# Nanobody variants against CobZ

The target is alpha-ribazole phosphatase CobZ from Methanomicrobia.

Target sequence: MKLSDATLAEKTDNPDKIDRRSDHDIKEILADMGLSEEVLLSTAMELYVPHPGIETREKAEAVFRHELDVALSDPNVCILIYSGIQLEEAGKAGKLPNLSKDSYDRDLTFLICDEVLGMSIATYIAGYKGTFEFVRFDKKKPGVLKELGPFMDDVIAALIGGVSSNMYTRAGV

Starting nanobody: QLQLVESGGGLVQAGGSMRLSCAASRNIREYALGWHRQAPGKQRELVAKISLFKIDYADSVKGRFTISRDNTKNTVYLQMNSLKVEDTAVYYCAATPFATKETYWGQGTQVTVSS

In silico complex, binder last:
């Protein structure tokens, strides 16, 4: 499933009105957390594979930036990312329901809701191919991914996995 | 090009406490931060590391030392309690950008724990 401007446009199909911009920009929120576009890009490029249309890192970076902007222009993607941010903050504060702070800190393997969230984000951004890239990033944990907590490492892996999948699709035939 | 300046070191009695500070010349939000130490004749060793969501301690300091960061002041701290003579070392602040993985080091500050 690919991010679509049509989905956003369908919710605001009154041509006489201008959509109000949110005062909360997900890019600024992520940057304040140390997850700027440059950090996301450098992380994604660790697993980049040369491909027709993106034979060089410079070409891959340009396409990735574009596809990232497209993904982050969709409020569905932004809100899903934001939910991961809130879950991580609650985990650090010991406020997750039915899960102690000690269990959150230990990142127990029976807790898979973070993977479900990540899979949902990747699927929304790029369909089945996005989930393939999500798994690759989640397993390898390049760049900043190994520095993140259990919710955000899946959320960010899903974002950059989905965007990377779209990068290959847009660049290739 | 990131500059790191440690402060707060000095002489302290065993069992005492001390707080080290490390001021960075730039925004530290995109860095993993840490404290290392080097005792005379020994190799530099990790003491504590703080990233975005994770904190790690050397086994020898767990429960006695606490690392923290203040991104608004571009500062990382090391609170050292229940100090032992074997904690005597030069303590170095370290910062590693998430993007490049090249580590920046401060000049170090001497901590001396007397018996």
């Amino acid at each position: 499933m690919k991010l679509s401007d049509a989905t956003l446009a369908e919710k605001t199909d009154n041509p006489d009105k201008i959509d109000r911009r949110s005062d909360h920009d997900i890019k600024e929120i992520l940057a304040d957390m140390g997850l700027s576009e440059e950090v996301l890009l450098s992380t994604a490029m660790e697993l980049y594979v040369p491909h027709p249309g993106i034979e060089t890192r410079e070409k891959a970076e340009a396409v990735f930036r574009h596809e990232l902007d497209v993904a982050l222009s969709d409020p569905n993607v932004c809100i899903l990312i934001y939910s991961g941010i809130q879950l991580e903050e609650a985990g650090k504060a010991g406020k997750l329901p039915n899960l102690s702070k000690d269990s959150y800190d230990r990142d127990l393997t029976f807790l898979i809701c973070d993977e479900v969230l990540g899979m949902s984000i990747a699927t929304y951004i790029a369909g089945y191919k996005g989930t393939f890239e999500f798994v690759r990033f989640d397993k390898k944990k390049p760049g900043v991914l190994k520095e993140l907590g259990p919710f955000m490492d899946d959320v960010i892996a899903a974002l950059i996995g989905g965007v990377s999948s779209n990068m290959y699709t847009r660049a290739g035939v | 090009q990131l500059q790191l300046v440690e402060s707060g070191g000095g002489l302290v009695q065993a069992g005492g406490s001390m707080r080290l500070s490390c001021a960075a010349s730039r925004n530290i939000r995109e860095y993993a931060l840490g404290w290392h130490r080097q005792a005379p004749g020994k190799q530099r060793e990790l003491v504590a590391k703080i990233s975005l969501f994770k904190i790690d301690y050397a086994d020898s300091v767990k429960g006695r030392f606490t690392i923290s960061r203040d991104n608004t002041k571009n500062t990382v701290y090391l609170q050292m309690n229940s100090l032992k003579v074997e904690d005597t070392a030069v303590y170095y602040c370290a910062a590693t950008p998430f993007a490049t993985k090249e580590t920046y080091w401060g000049q170090g500050t001497q901590v001396t724990v007397s018996s």

The structures and the effect of every swap are computed predictions, with nothing measured in a lab.

## CDR2 and CDR3 near the target's Glu147

What does K54R do in the nanobody's CDR2, numbering sequentially along each chain?

Prediction: The swap is predicted to be tolerated, with no clear gain. Lys54 hydrogen-bonds to the target's backbone at Lys146, and the similarly long, positive arginine does so at Leu148. The starting design remains the running best.

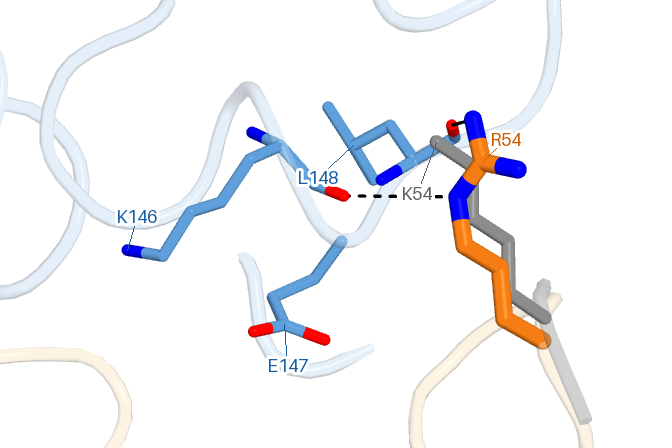
K54R, with the old side chain in gray, the new one in orange, and target Lys146, Glu147 and Leu148 in blue. Only one of the repeated predictions is pictured each time, with dashes for its possible hydrogen bonds; some don't hold up in repeat predictions, and the text doesn't count them.

How does F98N in CDR3 fare?

Prediction: It is predicted to diminish binding greatly. Phe98 rests against target Val144 and Glu147, whereas the asparagine variant cannot be placed reliably. A small polar amide probably cannot replace the broad nonpolar ring.

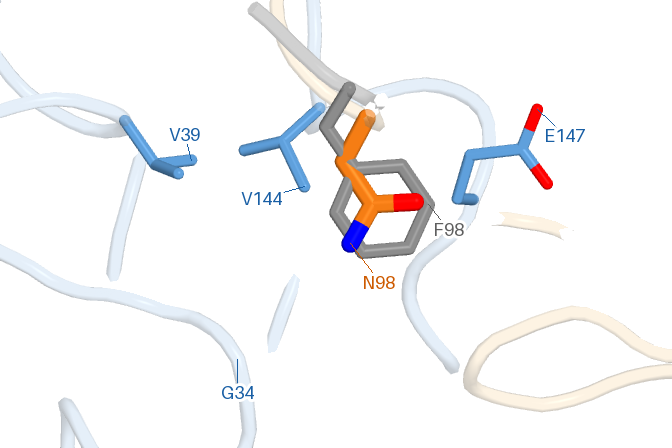
F98N beside target Val39, Val144 and Glu147.

What about L52I in CDR2?

Prediction: Predicted affinity increases. Isoleucine keeps leucine's contacts with target Leu35 and Leu148 and adds Gly34, so branching nearer the backbone may suit this hydrophobic patch. This variant becomes the running best.

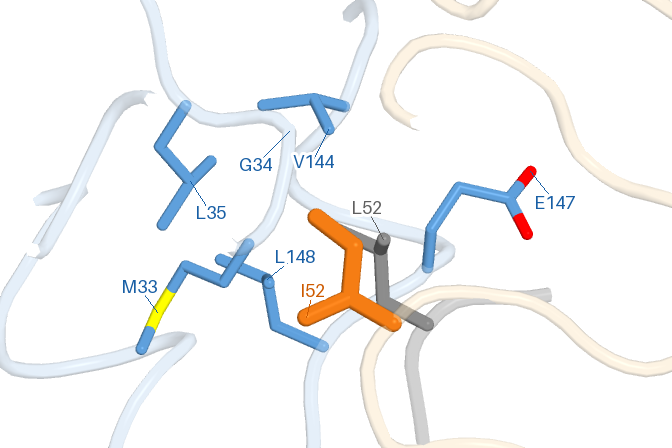
L52I with target Gly34, Leu35 and Leu148.

What happens with I52W at the same position?

Prediction: This swap is computed to be unfavorable. Tryptophan trades isoleucine's contacts for packing against target Met33 and a backbone hydrogen bond to target Lys92. Binder Ala99 gains a bond to target Ser42, while binder Ser51 stops packing against target Glu147, suggesting that the bulky ring shifts the interface.

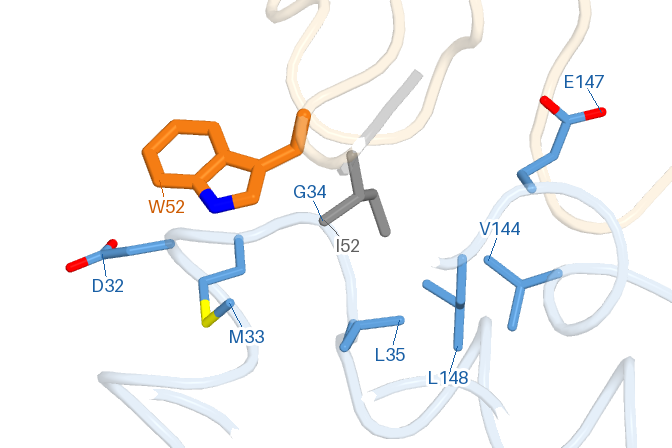
I52W with target Met33, Gly34, Leu35 and Leu148.

## CDR1 and CDR3 near the target's Asp32 and Val39

What does the charge reversal R29E do in CDR1?

Prediction: It is predicted to be very harmful. Arg29 lies against target Asp32 and hydrogen-bonds to its backbone. With glutamate, no dependable arrangement emerges. Its side chain cannot donate that bond and may be repelled by the aspartate.

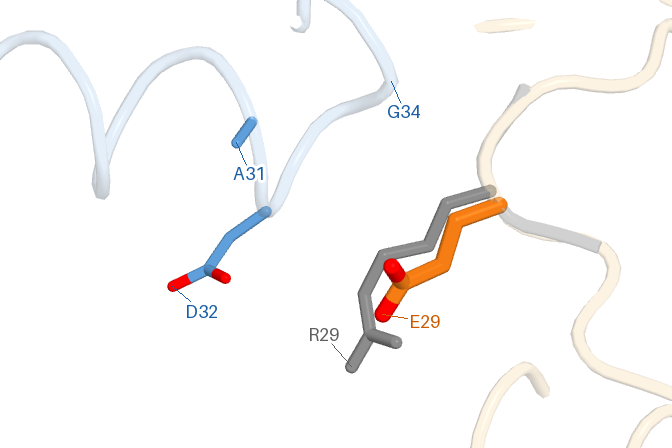
R29E near target Ala31, Asp32 and Gly34.

How does the neighboring swap E30S compare?

Prediction: Predicted affinity decreases. Glu30 contacts target Gly34 and Val39 and hydrogen-bonds to target Ser36. Serine, probably too short to do the same, bonds to the Gly34 backbone instead. Binder Arg29 also loses its bond to the backbone of target Asp32.

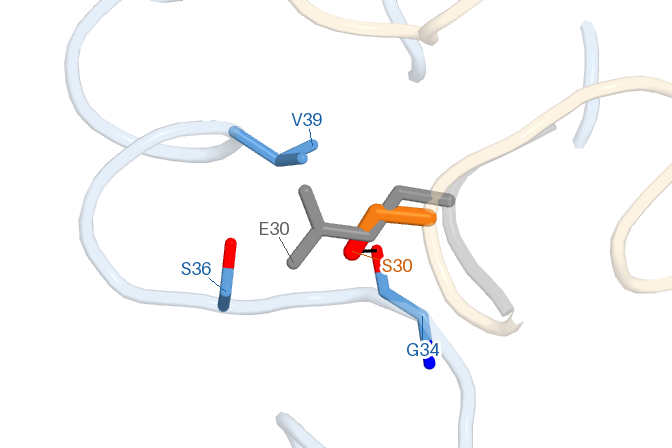
E30S with target Gly34, Ser36 and Val39.

What follows from F98V in CDR3?

Prediction: The swap is predicted to be severely damaging. In the running best, Phe98 touches target Val39 as well as Val144 and Glu147. The valine variant's placement is uncertain, and the result suggests that this position needs reach along with hydrophobicity.

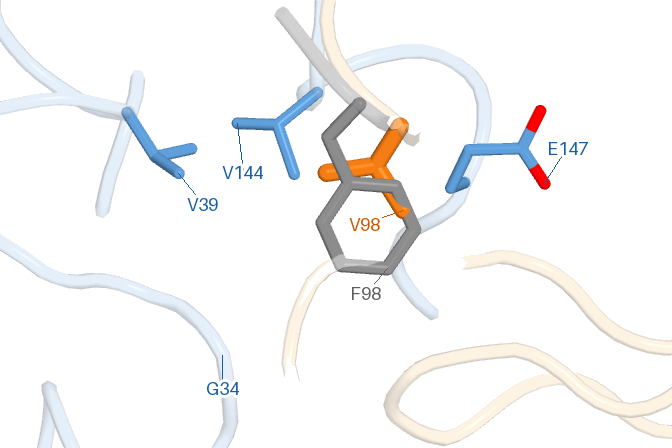
F98V with target Val39, Val144 and Glu147.

What is the effect of E30D in CDR1?

Prediction: It is predicted to diminish binding. The shorter acid keeps target Ser36 and Val39 but loses Gly34. Binder Arg29 trades its bond to the target backbone for a salt bridge with target Asp32 and contact with Ala31, and binder Ser51 loses its bond to the backbone of target Glu147. Length seems to matter even when charge is preserved.

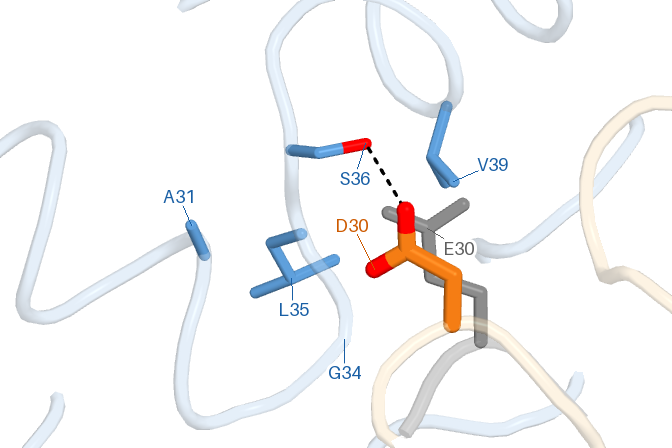
E30D near target Ala31, Gly34, Ser36 and Val39.

## CDR1 and CDR2 around the target's Glu147 and Asp32

How does S51N in CDR2 turn out?

Prediction: It is computed to be highly unfavorable. Ser51 sits against target Glu147, hydrogen-bonding to both its side chain and its backbone. Asparagine yields no trustworthy model of the complex, perhaps because it is too large for the space.

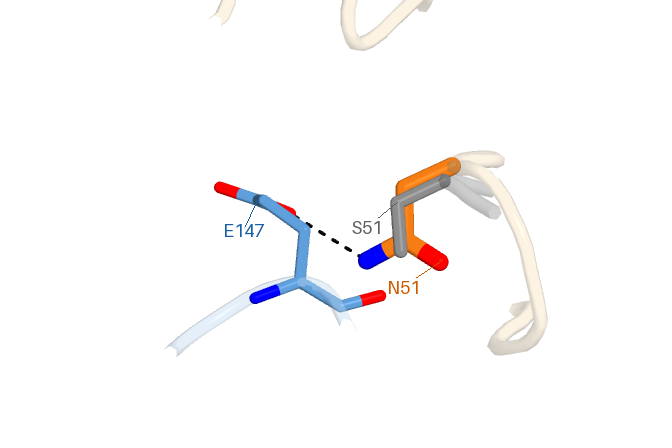
S51N beside target Glu147.

What about A32S in CDR1?

Prediction: Predicted affinity stays about the same. Alanine and serine both only graze target Glu147. Binder Lys49 loses its salt bridge to that glutamate at no evident cost, and the swap is not carried forward.

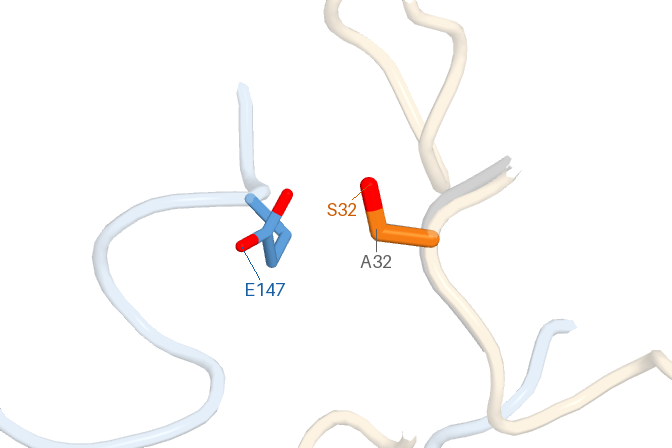
A32S near target Glu147.

What does F53I do in CDR2?

Prediction: Predicted affinity decreases sharply. Phe53 contacts target Met33, Glu88, Lys92, Leu148 and Met152, and its backbone hydrogen-bonds to that of target Glu147. The isoleucine variant cannot be positioned with confidence. Branching close to the main chain may hinder the loop shape that this bond requires.

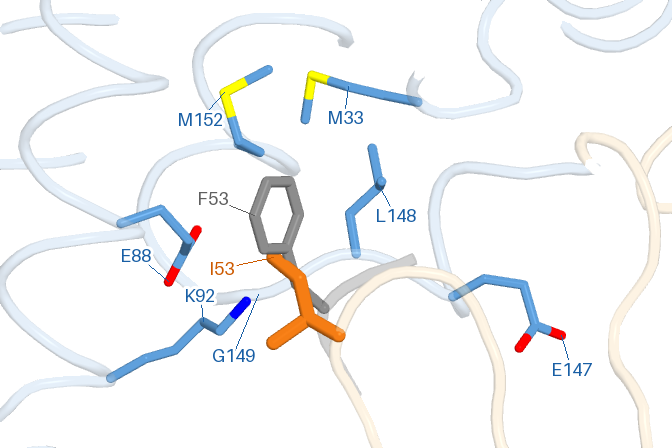
F53I with target Met33, Glu88, Lys92, Glu147, Leu148 and Met152.

How does R29M in CDR1 fare?

Prediction: It is predicted to be very damaging. Methionine still lies against target Asp32 but cannot make arginine's hydrogen bond, and binder Phe53 loses its backbone bond to target Glu147. Together with R29E, this suggests that arginine's positive, hydrogen-donating tip matters.

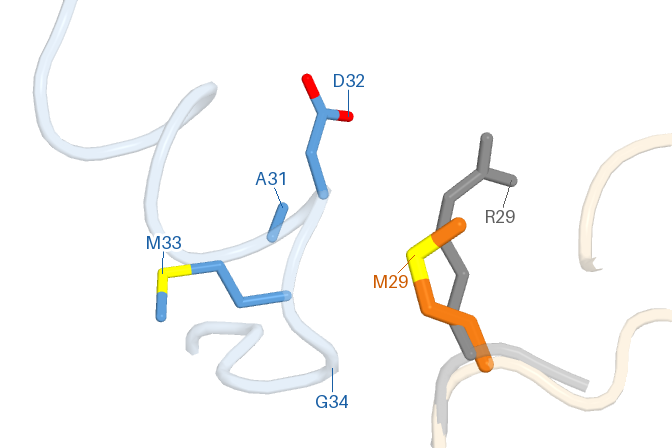
R29M near target Ala31, Asp32 and Gly34.

What happens with F53G in CDR2?

Prediction: It is predicted to boost binding. All the ring's packing disappears, while the backbone bond to target Glu147 remains. The contacts do not explain the gain, though glycine's flexibility might ease a conformation that isoleucine resists. F53G joins L52I in the running best.

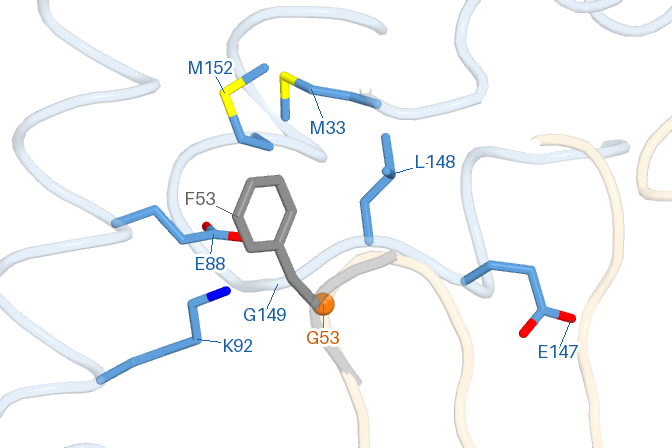
F53G with target Met33, Glu88, Lys92, Glu147, Leu148 and Met152.

What does K54R do now that its neighbor is Gly53?

Prediction: The swap is predicted to be harmless but brings no clear benefit. Lysine's bond to the backbone of target Lys146 gives way to arginine's packing against target Glu147 and Leu148, apparently an even trade. The running best keeps Lys54.

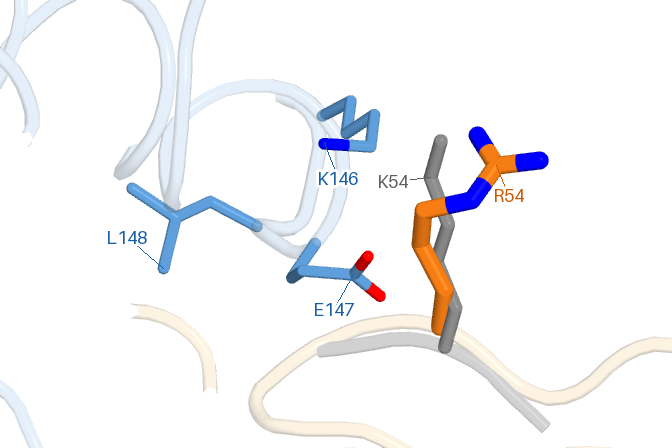
K54R beside target Lys146, Glu147 and Leu148.

And S51G, in the same loop?

Prediction: It is predicted to be advantageous. Glycine gives up serine's hydrogen bonds and only brushes target Glu147. Binder Lys54, however, lets go of target Lys146, settles against Glu147 and bonds to it backbone to backbone. A smaller, more flexible residue may permit this pairing, which would also fit the result with asparagine. The running best takes on S51G.

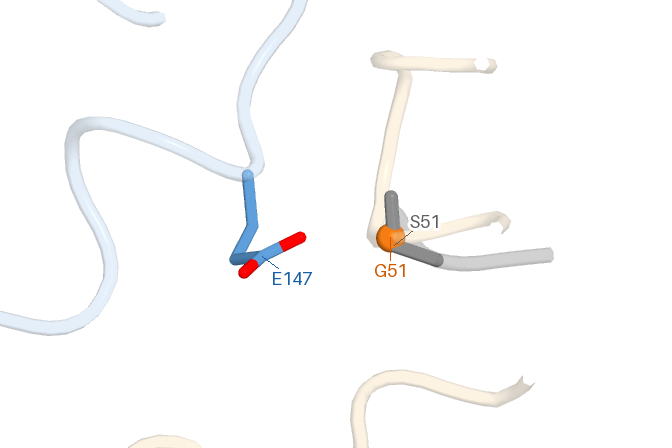
S51G beside target Glu147.

## CDR1 and CDR3 beside the target's Val39

What is the effect of E30M in CDR1?

Prediction: It is computed to be strongly unfavorable. Methionine preserves the packing against target Gly34 and Val39 but loses the hydrogen bond to Ser36. Serine and aspartate each bond to this target loop and cost less, so a polar contact seems especially valuable here.

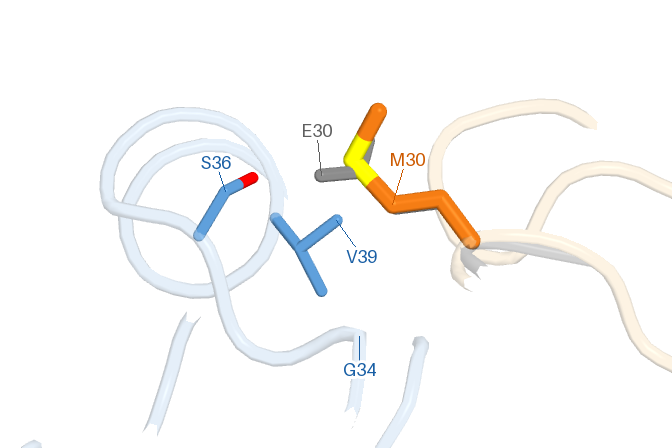
E30M with target Gly34, Ser36 and Val39.

How does F98W in CDR3 compare?

Prediction: The swap is predicted to be harmful. Like phenylalanine, tryptophan meets target Val39, Val144 and Glu147, so the contacts leave the decline unexplained. It costs less than asparagine or valine, suggesting a preference for an aromatic ring of phenylalanine's size.

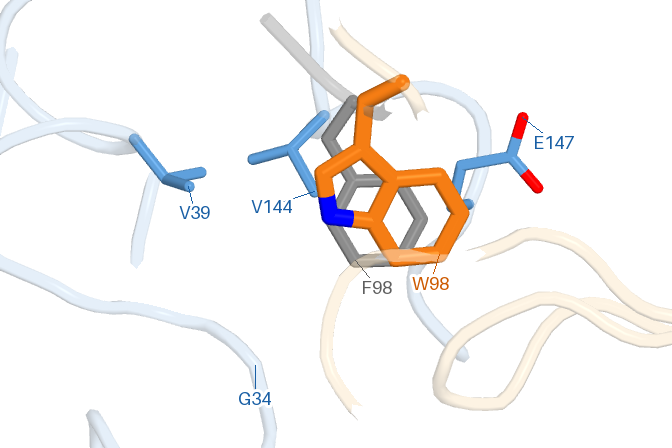
F98W with target Val39, Val144 and Glu147.

## The whole interface

The best variant overall carries S51G, L52I and F53G. Its predicted binding is far better than the starting design's, and its interface is modelled with confidence.

Final nanobody: QLQLVESGGGLVQAGGSMRLSCAASRNIREYALGWHRQAPGKQRELVAKIGIGKIDYADSVKGRFTISRDNTKNTVYLQMNSLKVEDTAVYYCAATPFATKETYWGQGTQVTVSS

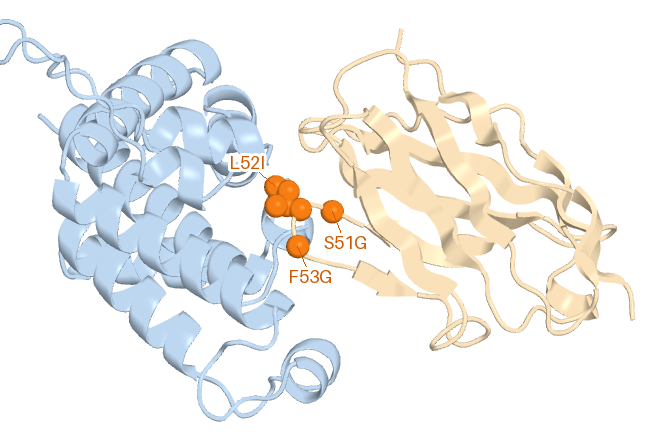
The final complex, with the target in pale blue, the binder in pale orange and the swaps S51G, L52I and F53G as orange spheres.

The predictions favor a binder whose CDR2 backbone, at positions 52 to 54, hydrogen-bonds to the backbone of target Glu147. Glycines at 51 and 53 do best, flanking an Ile52 that nestles against target Met33, Gly34, Leu35 and Leu148. Binder position 54 accepts lysine or arginine, and position 32 alanine or serine.

In CDR1, they favor the positive Arg29 against target Asp32, and the long, acidic Glu30 bonding to target Ser36. In CDR3, they favor the aromatic Phe98 across target Val39, Val144 and Glu147. They count against glutamate or methionine at 29, shorter or nonpolar side chains at 30, asparagine at 51, tryptophan at 52, isoleucine at 53, and both smaller and larger side chains at 98.